# A nanobody against a helical face of the TNT 1-94 Pol polyprotein

The target is a sequence from the retrovirus-related Pol polyprotein of transposon TNT 1-94, from Triticinae, possibly a single domain. The site is mostly helical and mixes hydrophobic side chains with basic and polar ones.

Target sequence: MALRSKLDDIKKLDSSAITYFNKIKVLADTLTSIGRPLSDEEFASYVIKGLDAEYDNLAEAVHNAKPPLPPHELFSRLLFTEQRIEA

Starting nanobody: QVQLVESGGGLVQAGGSLRLSCAASGYISSIFVMGWYRQAPGKERELVAGIITEDDETYYADSVKGRFTISRDNAKNTVYLQMNSLKPEDTAVYYCAAALADGPYEPYWGQGTQVTVSS

Modelled complex:
């Protein structure tokens, strides 16, 4: 499936948290529109997969979250973590 | 803001072809995805095809794969949908959509163009 392959390829690198998250969310919403929605756990996994080692503490928190973080809460944590790293 | 204008719809017999165009204007530099959705009467809007502007990677709904082709022009402000081997079940209003990488979460929509496929 080309959409899931693209989701695997998206990396944050130099982009802002807003831009990075939006790219993943647009593709996730596309999957929903064709009847193949991502679970919150799957969505979070794609978001974490494209992050580098500076985000390892966030990745651990996301992997341990029960229940899995919904996209809105994940975005807030990603944005907060980005701001801390850039400080 | 982004404006999207569709054209190229019409009436065609089953087995025929149509080409839809979507011209984007306004704040188009951050468009991440452009694509086509369709809505038949009494049904929900569904994806037809999309193109990712960074690398021109395309994706299609299973129902149109192999028959429809999405493409973009070199100016990167117009997207085309070539529809071949049309079937009566392809009858719908076709909407162009664009999503920004750094803008509003929800996509921008065109007003739609009617495609009718007679048997």
């Amino acid at each position: 499936m080309a959409l899931r392959s693209k989701l695997d390829d998206i990396k944050k690198l130099d982009s802002s948290a807003i831009t990075y998250f939006n790219k993943i969310k647009v593709l996730a919403d596309t999957l929903t529109s064709i009847g193949r929605p991502l679970s919150d756990e799957e969505f979070a996994s794609y978001v974490i997969k494209g992050l580098d080692a500076e985000y390892d503490n966030l990745a651990e928190a996301v992997h341990n979250a029960k229940p899995p973080l919904p996209p809105h809460e994940l975005f807030s944590r990603l944005l907060f973590t980005e701001q801390r790293i850039e400080a | 803001q982004v404006q999207l204008v569709e054209s190229g719809g019409g009436l065609v017999q089953a087995g025929g072809s149509l080409r839809l165009s979507c011209a984007a204007s306004g704040y188009i530099s951050s468009i991440f995805v452009m694509g086509w959705y369709r809505q038949a009467p009494g049904k929900e809007r569904e994806l037809v095809a999309g193109i990712i502007t960074e690398d021109d990677e395309t994706y299609y709904a299973d129902s149109v794969k192999g028959r429809f082709t999405i493409s973009r022009d070199n100016a990167k402000n117009t997207v085309y949908l070539q529809m071949n081997s049309l079937k009566p079940e392809d009858t719908a209003v076709y909407y162009c959509a664009a999503a920004l990488a750094d803008g509003p979460y929800e996509p921008y929509w065109g007003q739609g163009t009617q495609v009718t496929v007679s048997s």

Residues are numbered sequentially along each chain, without an antibody numbering scheme. All structures and binding outcomes here are computed, and none has been measured.

The site includes the target's hydrophobic L3, V26, L27 and I34, its polar N22 and T30, and its basic K6, K23, K25 and R36. Each candidate changes the nanobody and is compared with the reference, the best design so far, beginning with the starting sequence.

## CDR2 and CDR3 along the helices

With I52G applied, predicted binding is greatly reduced. In the reference, I52 of CDR2 rests against target K6, but the glycine candidate cannot be placed reliably. Glycine removes the side chain and frees the backbone, and either effect could unsettle the loop.

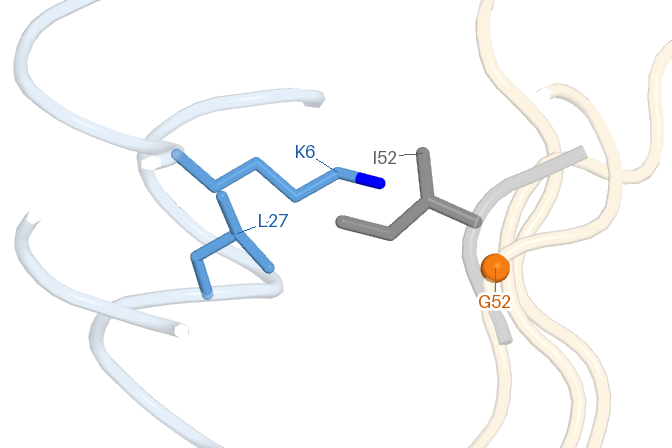
I52G near target K6 and L27, with the old side chain gray, the new one orange and target residues blue. The close-ups each come from a single predicted structure, whose polar contacts are dashed; the description keeps to bonds found in a majority of the models.

For A101V, predicted binding stays about the same. A101, in CDR3, touches target K23 and hydrogen-bonds to N22 through its backbone. Valine keeps both and also reaches target T19, with no evident benefit, so the change is not kept.

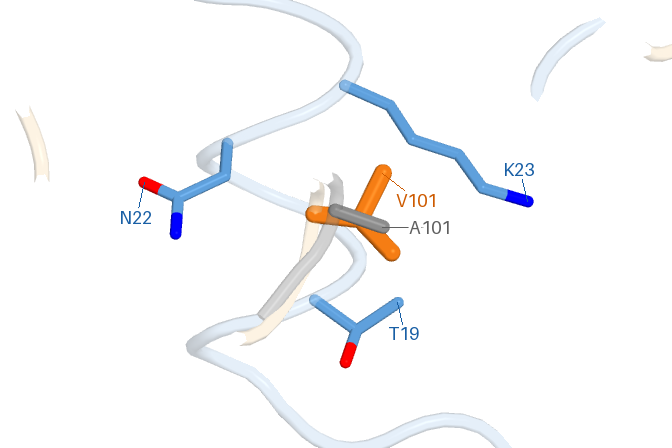
A101V near target T19, N22 and K23.

D102R/Y105N is estimated to diminish binding sharply. In CDR3, D102 only grazes target T19 and N22, while Y105 lies against K25. The candidate has no dependable pose. Reversing a charge near target lysines and removing an aromatic ring are both plausible costs, and they cannot be separated here.

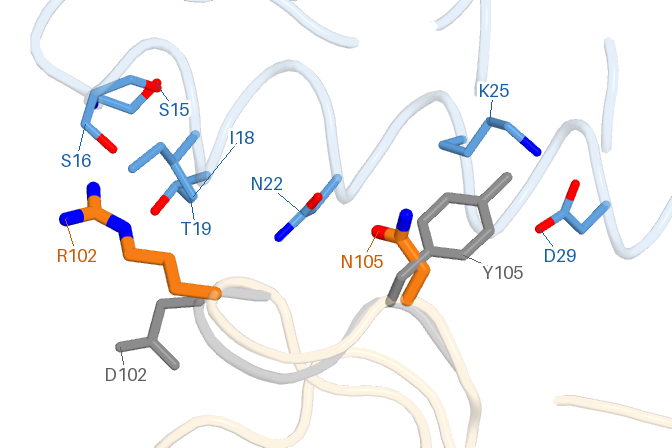
D102R/Y105N laid onto the reference pose, near target T19, N22 and K25.

## CDR1 and the neighboring lysines

Against the reference, F32I likely loses on binding. F32, in CDR1, covers target K23, V26 and L27, and with isoleucine the pose becomes uncertain. Hydrophobicity alone seems insufficient, perhaps because a branched chain cannot reproduce the ring's broad, flat surface.

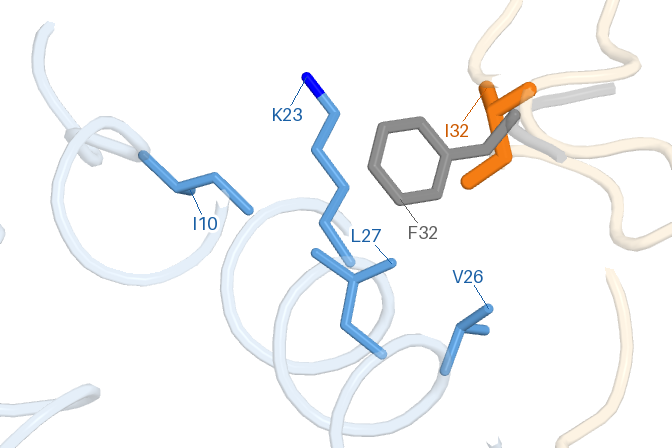
F32I laid onto the reference pose, near target K23, V26 and L27.

Predicted binding strength for Y105L/E106R is higher than for the reference. Where tyrosine met target K25, leucine meets both K25 and N22. Position 106 makes no lasting target contact as either residue. Leucine may fit better along the helix, though the charge reversal could contribute indirectly. Both changes enter the reference.

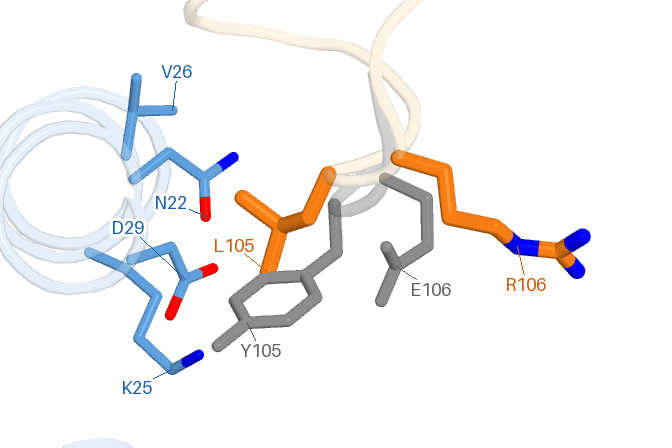
Y105L/E106R near target N22, K25, V26 and D29.

Carrying E54D, the binder is predicted to bind about as well as the reference. E54, in CDR2, now forms salt bridges with target K6 and K23, while the shorter aspartate reaches only K6. Keeping the negative charge may matter more than reaching both lysines. E54 stays.

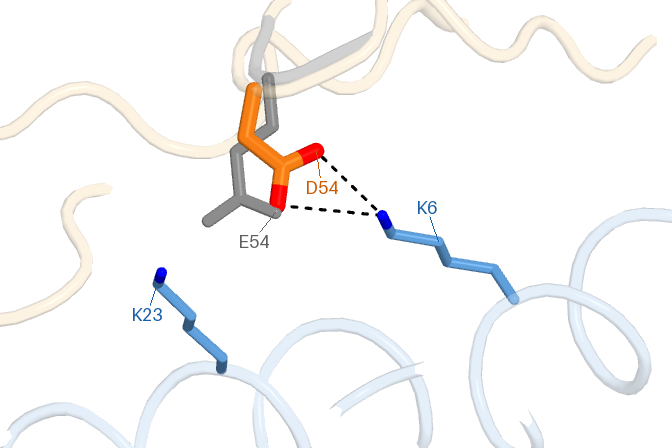
E54D near target K6 and K23.

With F32V applied, binding is expected to fall steeply. The ring's contacts with target K23, V26 and L27 give way to an uncertain pose. Valine is smaller than isoleucine and presumably leaves more of this patch uncovered.

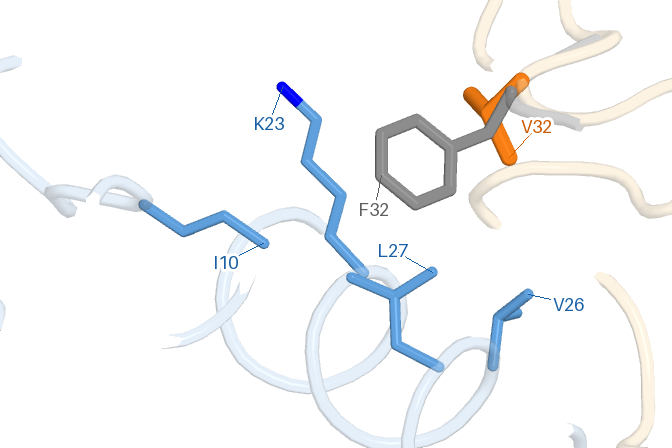
F32V laid onto the reference pose, near target K23, V26 and L27.

For F32D, predicted binding deteriorates badly, and no reliable complex emerges. Although target K23 is close, aspartate would put a charge beside V26 and L27. Stripping water from that charge probably compounds the loss of the ring.

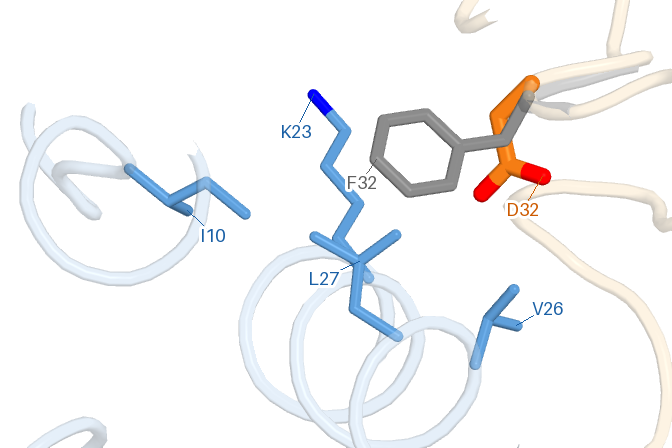
F32D laid onto the reference pose, near target K23, V26 and L27.

## The face around target V26 and T30

A99M is estimated to weaken binding greatly. The methyl group of A99, in CDR3, sits against target V26, whereas the methionine candidate finds no convincing placement. There may be too little room for a long side chain.

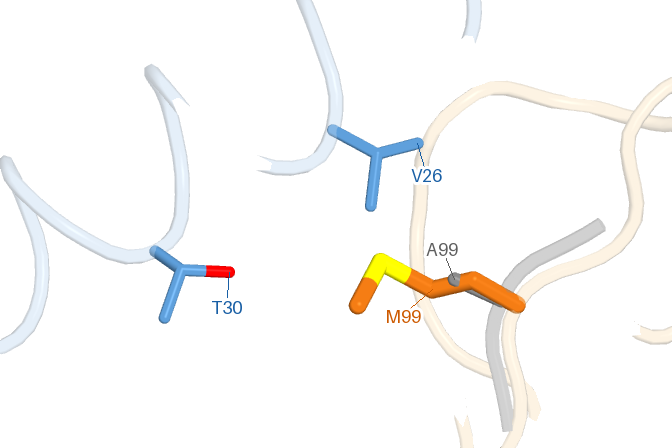
A99M laid onto the reference pose, near target V26 and T30.

Against the reference, I52M/T58R likely loses by a wide margin. In CDR2, I52 leans on target K6 and T58 just brushes A2. With both changed, the pose is unresolved. Methionine is more flexible than isoleucine, and arginine adds positive charge near a basic surface, so either could be responsible.

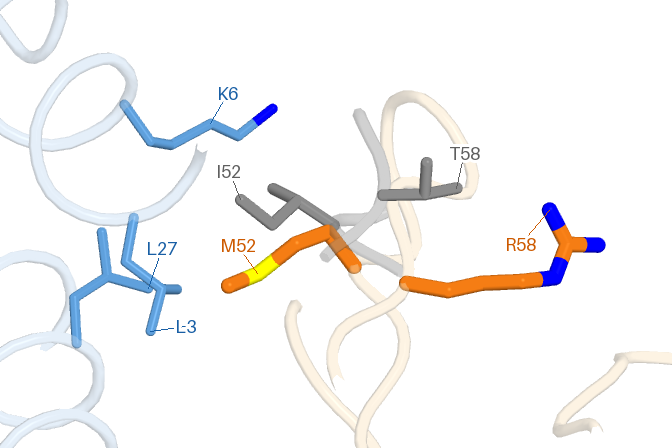
I52M/T58R near target L3, K6 and L27.

Predicted binding strength for A99P is far below that of the reference. Alanine's contact with target V26 is replaced by an unreliable pose. Proline is compact, but it restricts the backbone and lacks an amide hydrogen, which may distort the base of CDR3.

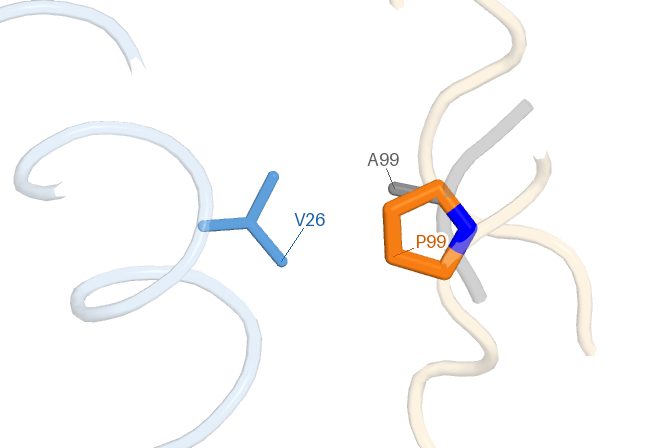
A99P near target V26.

Carrying Y59P, the binder is severely impaired in predicted binding. Y59, in CDR2, spans target L3 and T30, while the proline candidate cannot be positioned with confidence. The change removes a large packing surface and may also disturb the nanobody's own strand.

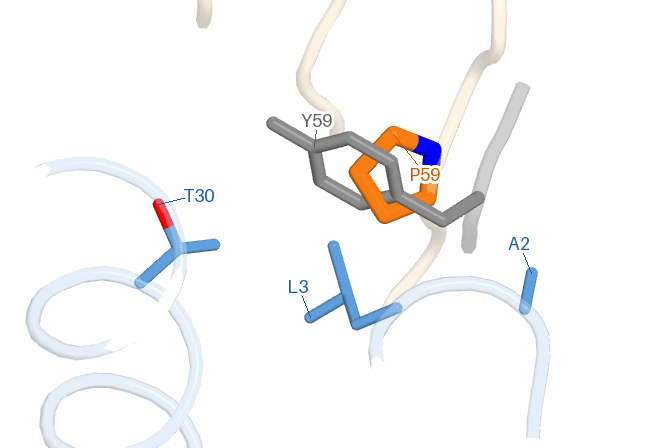
Y59P near target A2, L3 and T30.

With F32W/E54K applied, predicted binding drops heavily. The reference has F32 on the target's hydrophobic patch and E54 paired with target K6 and K23, but the candidate has no trustworthy pose. Tryptophan may crowd the patch, and lysine should repel its target neighbors. Neither change is tested alone.

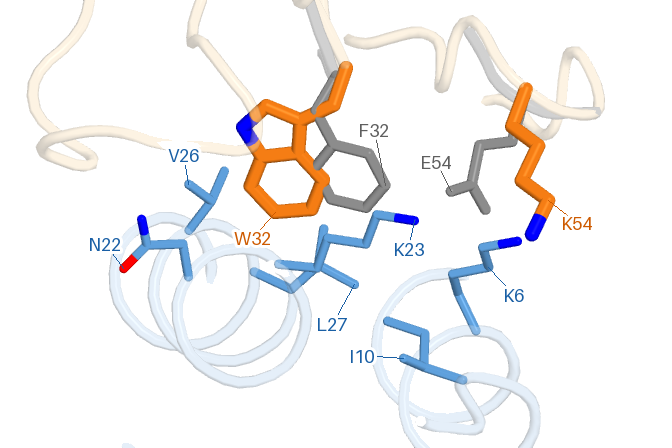
F32W/E54K laid onto the reference pose, near target K6, K23, V26 and L27.

## CDR3 beside target N22 and V26

For P107F, predicted binding improves. P107 has no consistent target contact, and phenylalanine only skims target V26. So light a contact hardly explains the gain, which might instead come from a change in how CDR3 is held. F107 joins the reference.

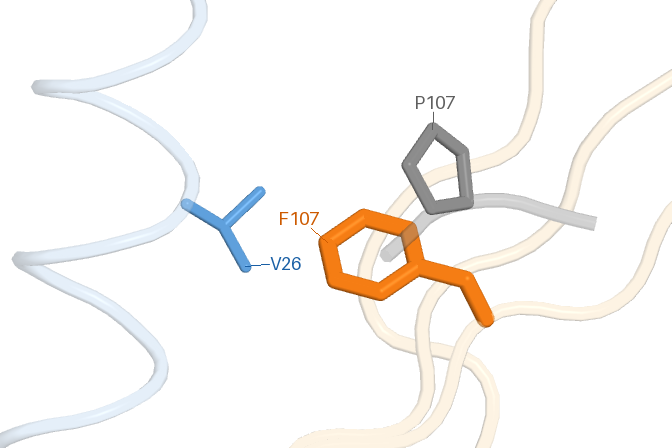
P107F near target V26.

A101V, now alongside L105, R106 and F107, is estimated to boost binding. Alanine and valine both touch target N22 and K23 and keep the backbone hydrogen bond to N22, so the contacts do not account for the difference. Since this change tied earlier, its value may depend on the surrounding loop. V101 is carried forward.

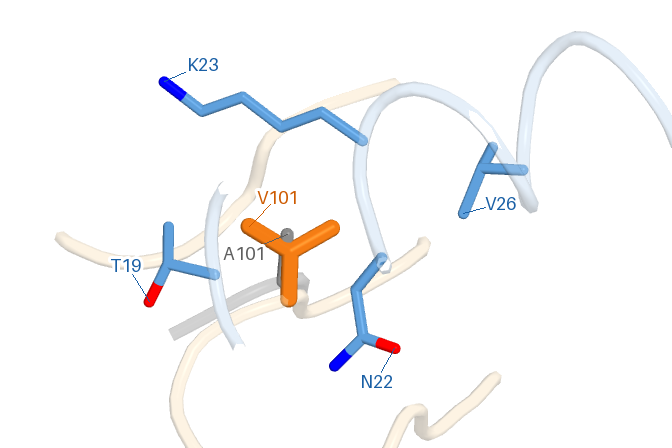
A101V near target T19, N22, K23 and V26.

Against the reference, D55S/V101S likely loses heavily. D55, in CDR2, forms a salt bridge with target K6, which serine merely grazes. S101 keeps the backbone bond to target N22 and the contact with K23, but no longer packs against N22. The binder's L105 also loses contact with target V26. Lost charge pairing and looser packing may both contribute.

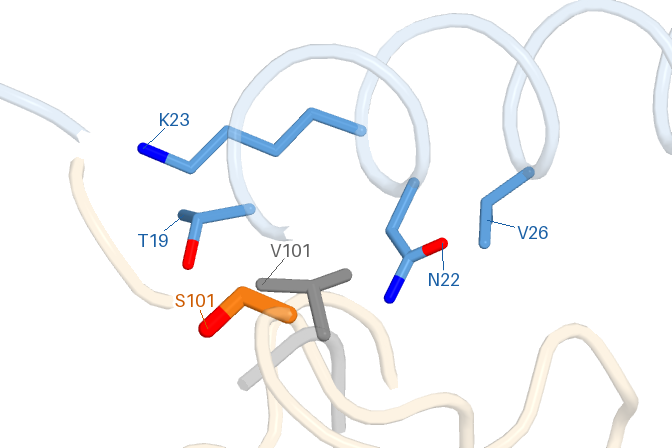
The V101S change near target T19, N22, K23 and V26.

## What the target asks of a binder

The best design carries A101V/Y105L/E106R/P107F. Its predicted binding is far better than the starting design's, and its interface is modelled with confidence.

Final sequence: QVQLVESGGGLVQAGGSLRLSCAASGYISSIFVMGWYRQAPGKERELVAGIITEDDETYYADSVKGRFTISRDNAKNTVYLQMNSLKPEDTAVYYCAAALVDGPLRFYWGQGTQVTVSS

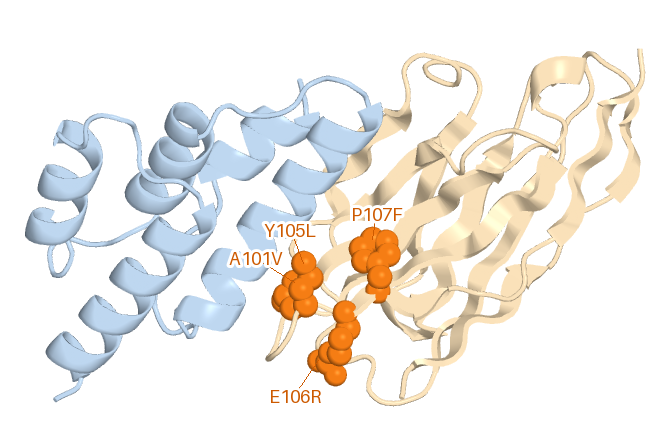
The final complex, with the target pale blue, the binder pale orange and side chains that differ from the start as orange spheres.

The predictions favor a closely fitted hydrophobic center: the binder's F32 over target K23, V26 and L27, I52 against K6 and L27, a small A99 on V26, and Y59 across L3 and T30. Around it they favor acidic side chains, with binder D55 facing target K6 and either glutamate or aspartate at 54. Framework L47 and D62 meet target I34 and R36, though neither is varied.

In CDR3, the favored combination has V101 and L105 packed around target N22, with L105 extending to K25 and V26, and backbone hydrogen bonds to N22 from V101 and G103. R106 and F107 accompany them without a clear direct role.

The predictions argue against smaller or charged residues at binder position 32, glycine at 52, methionine or proline at 99, and proline at 59. They also suggest caution about removing acids or adding positive charge near the target's lysines, although that evidence comes only from paired changes.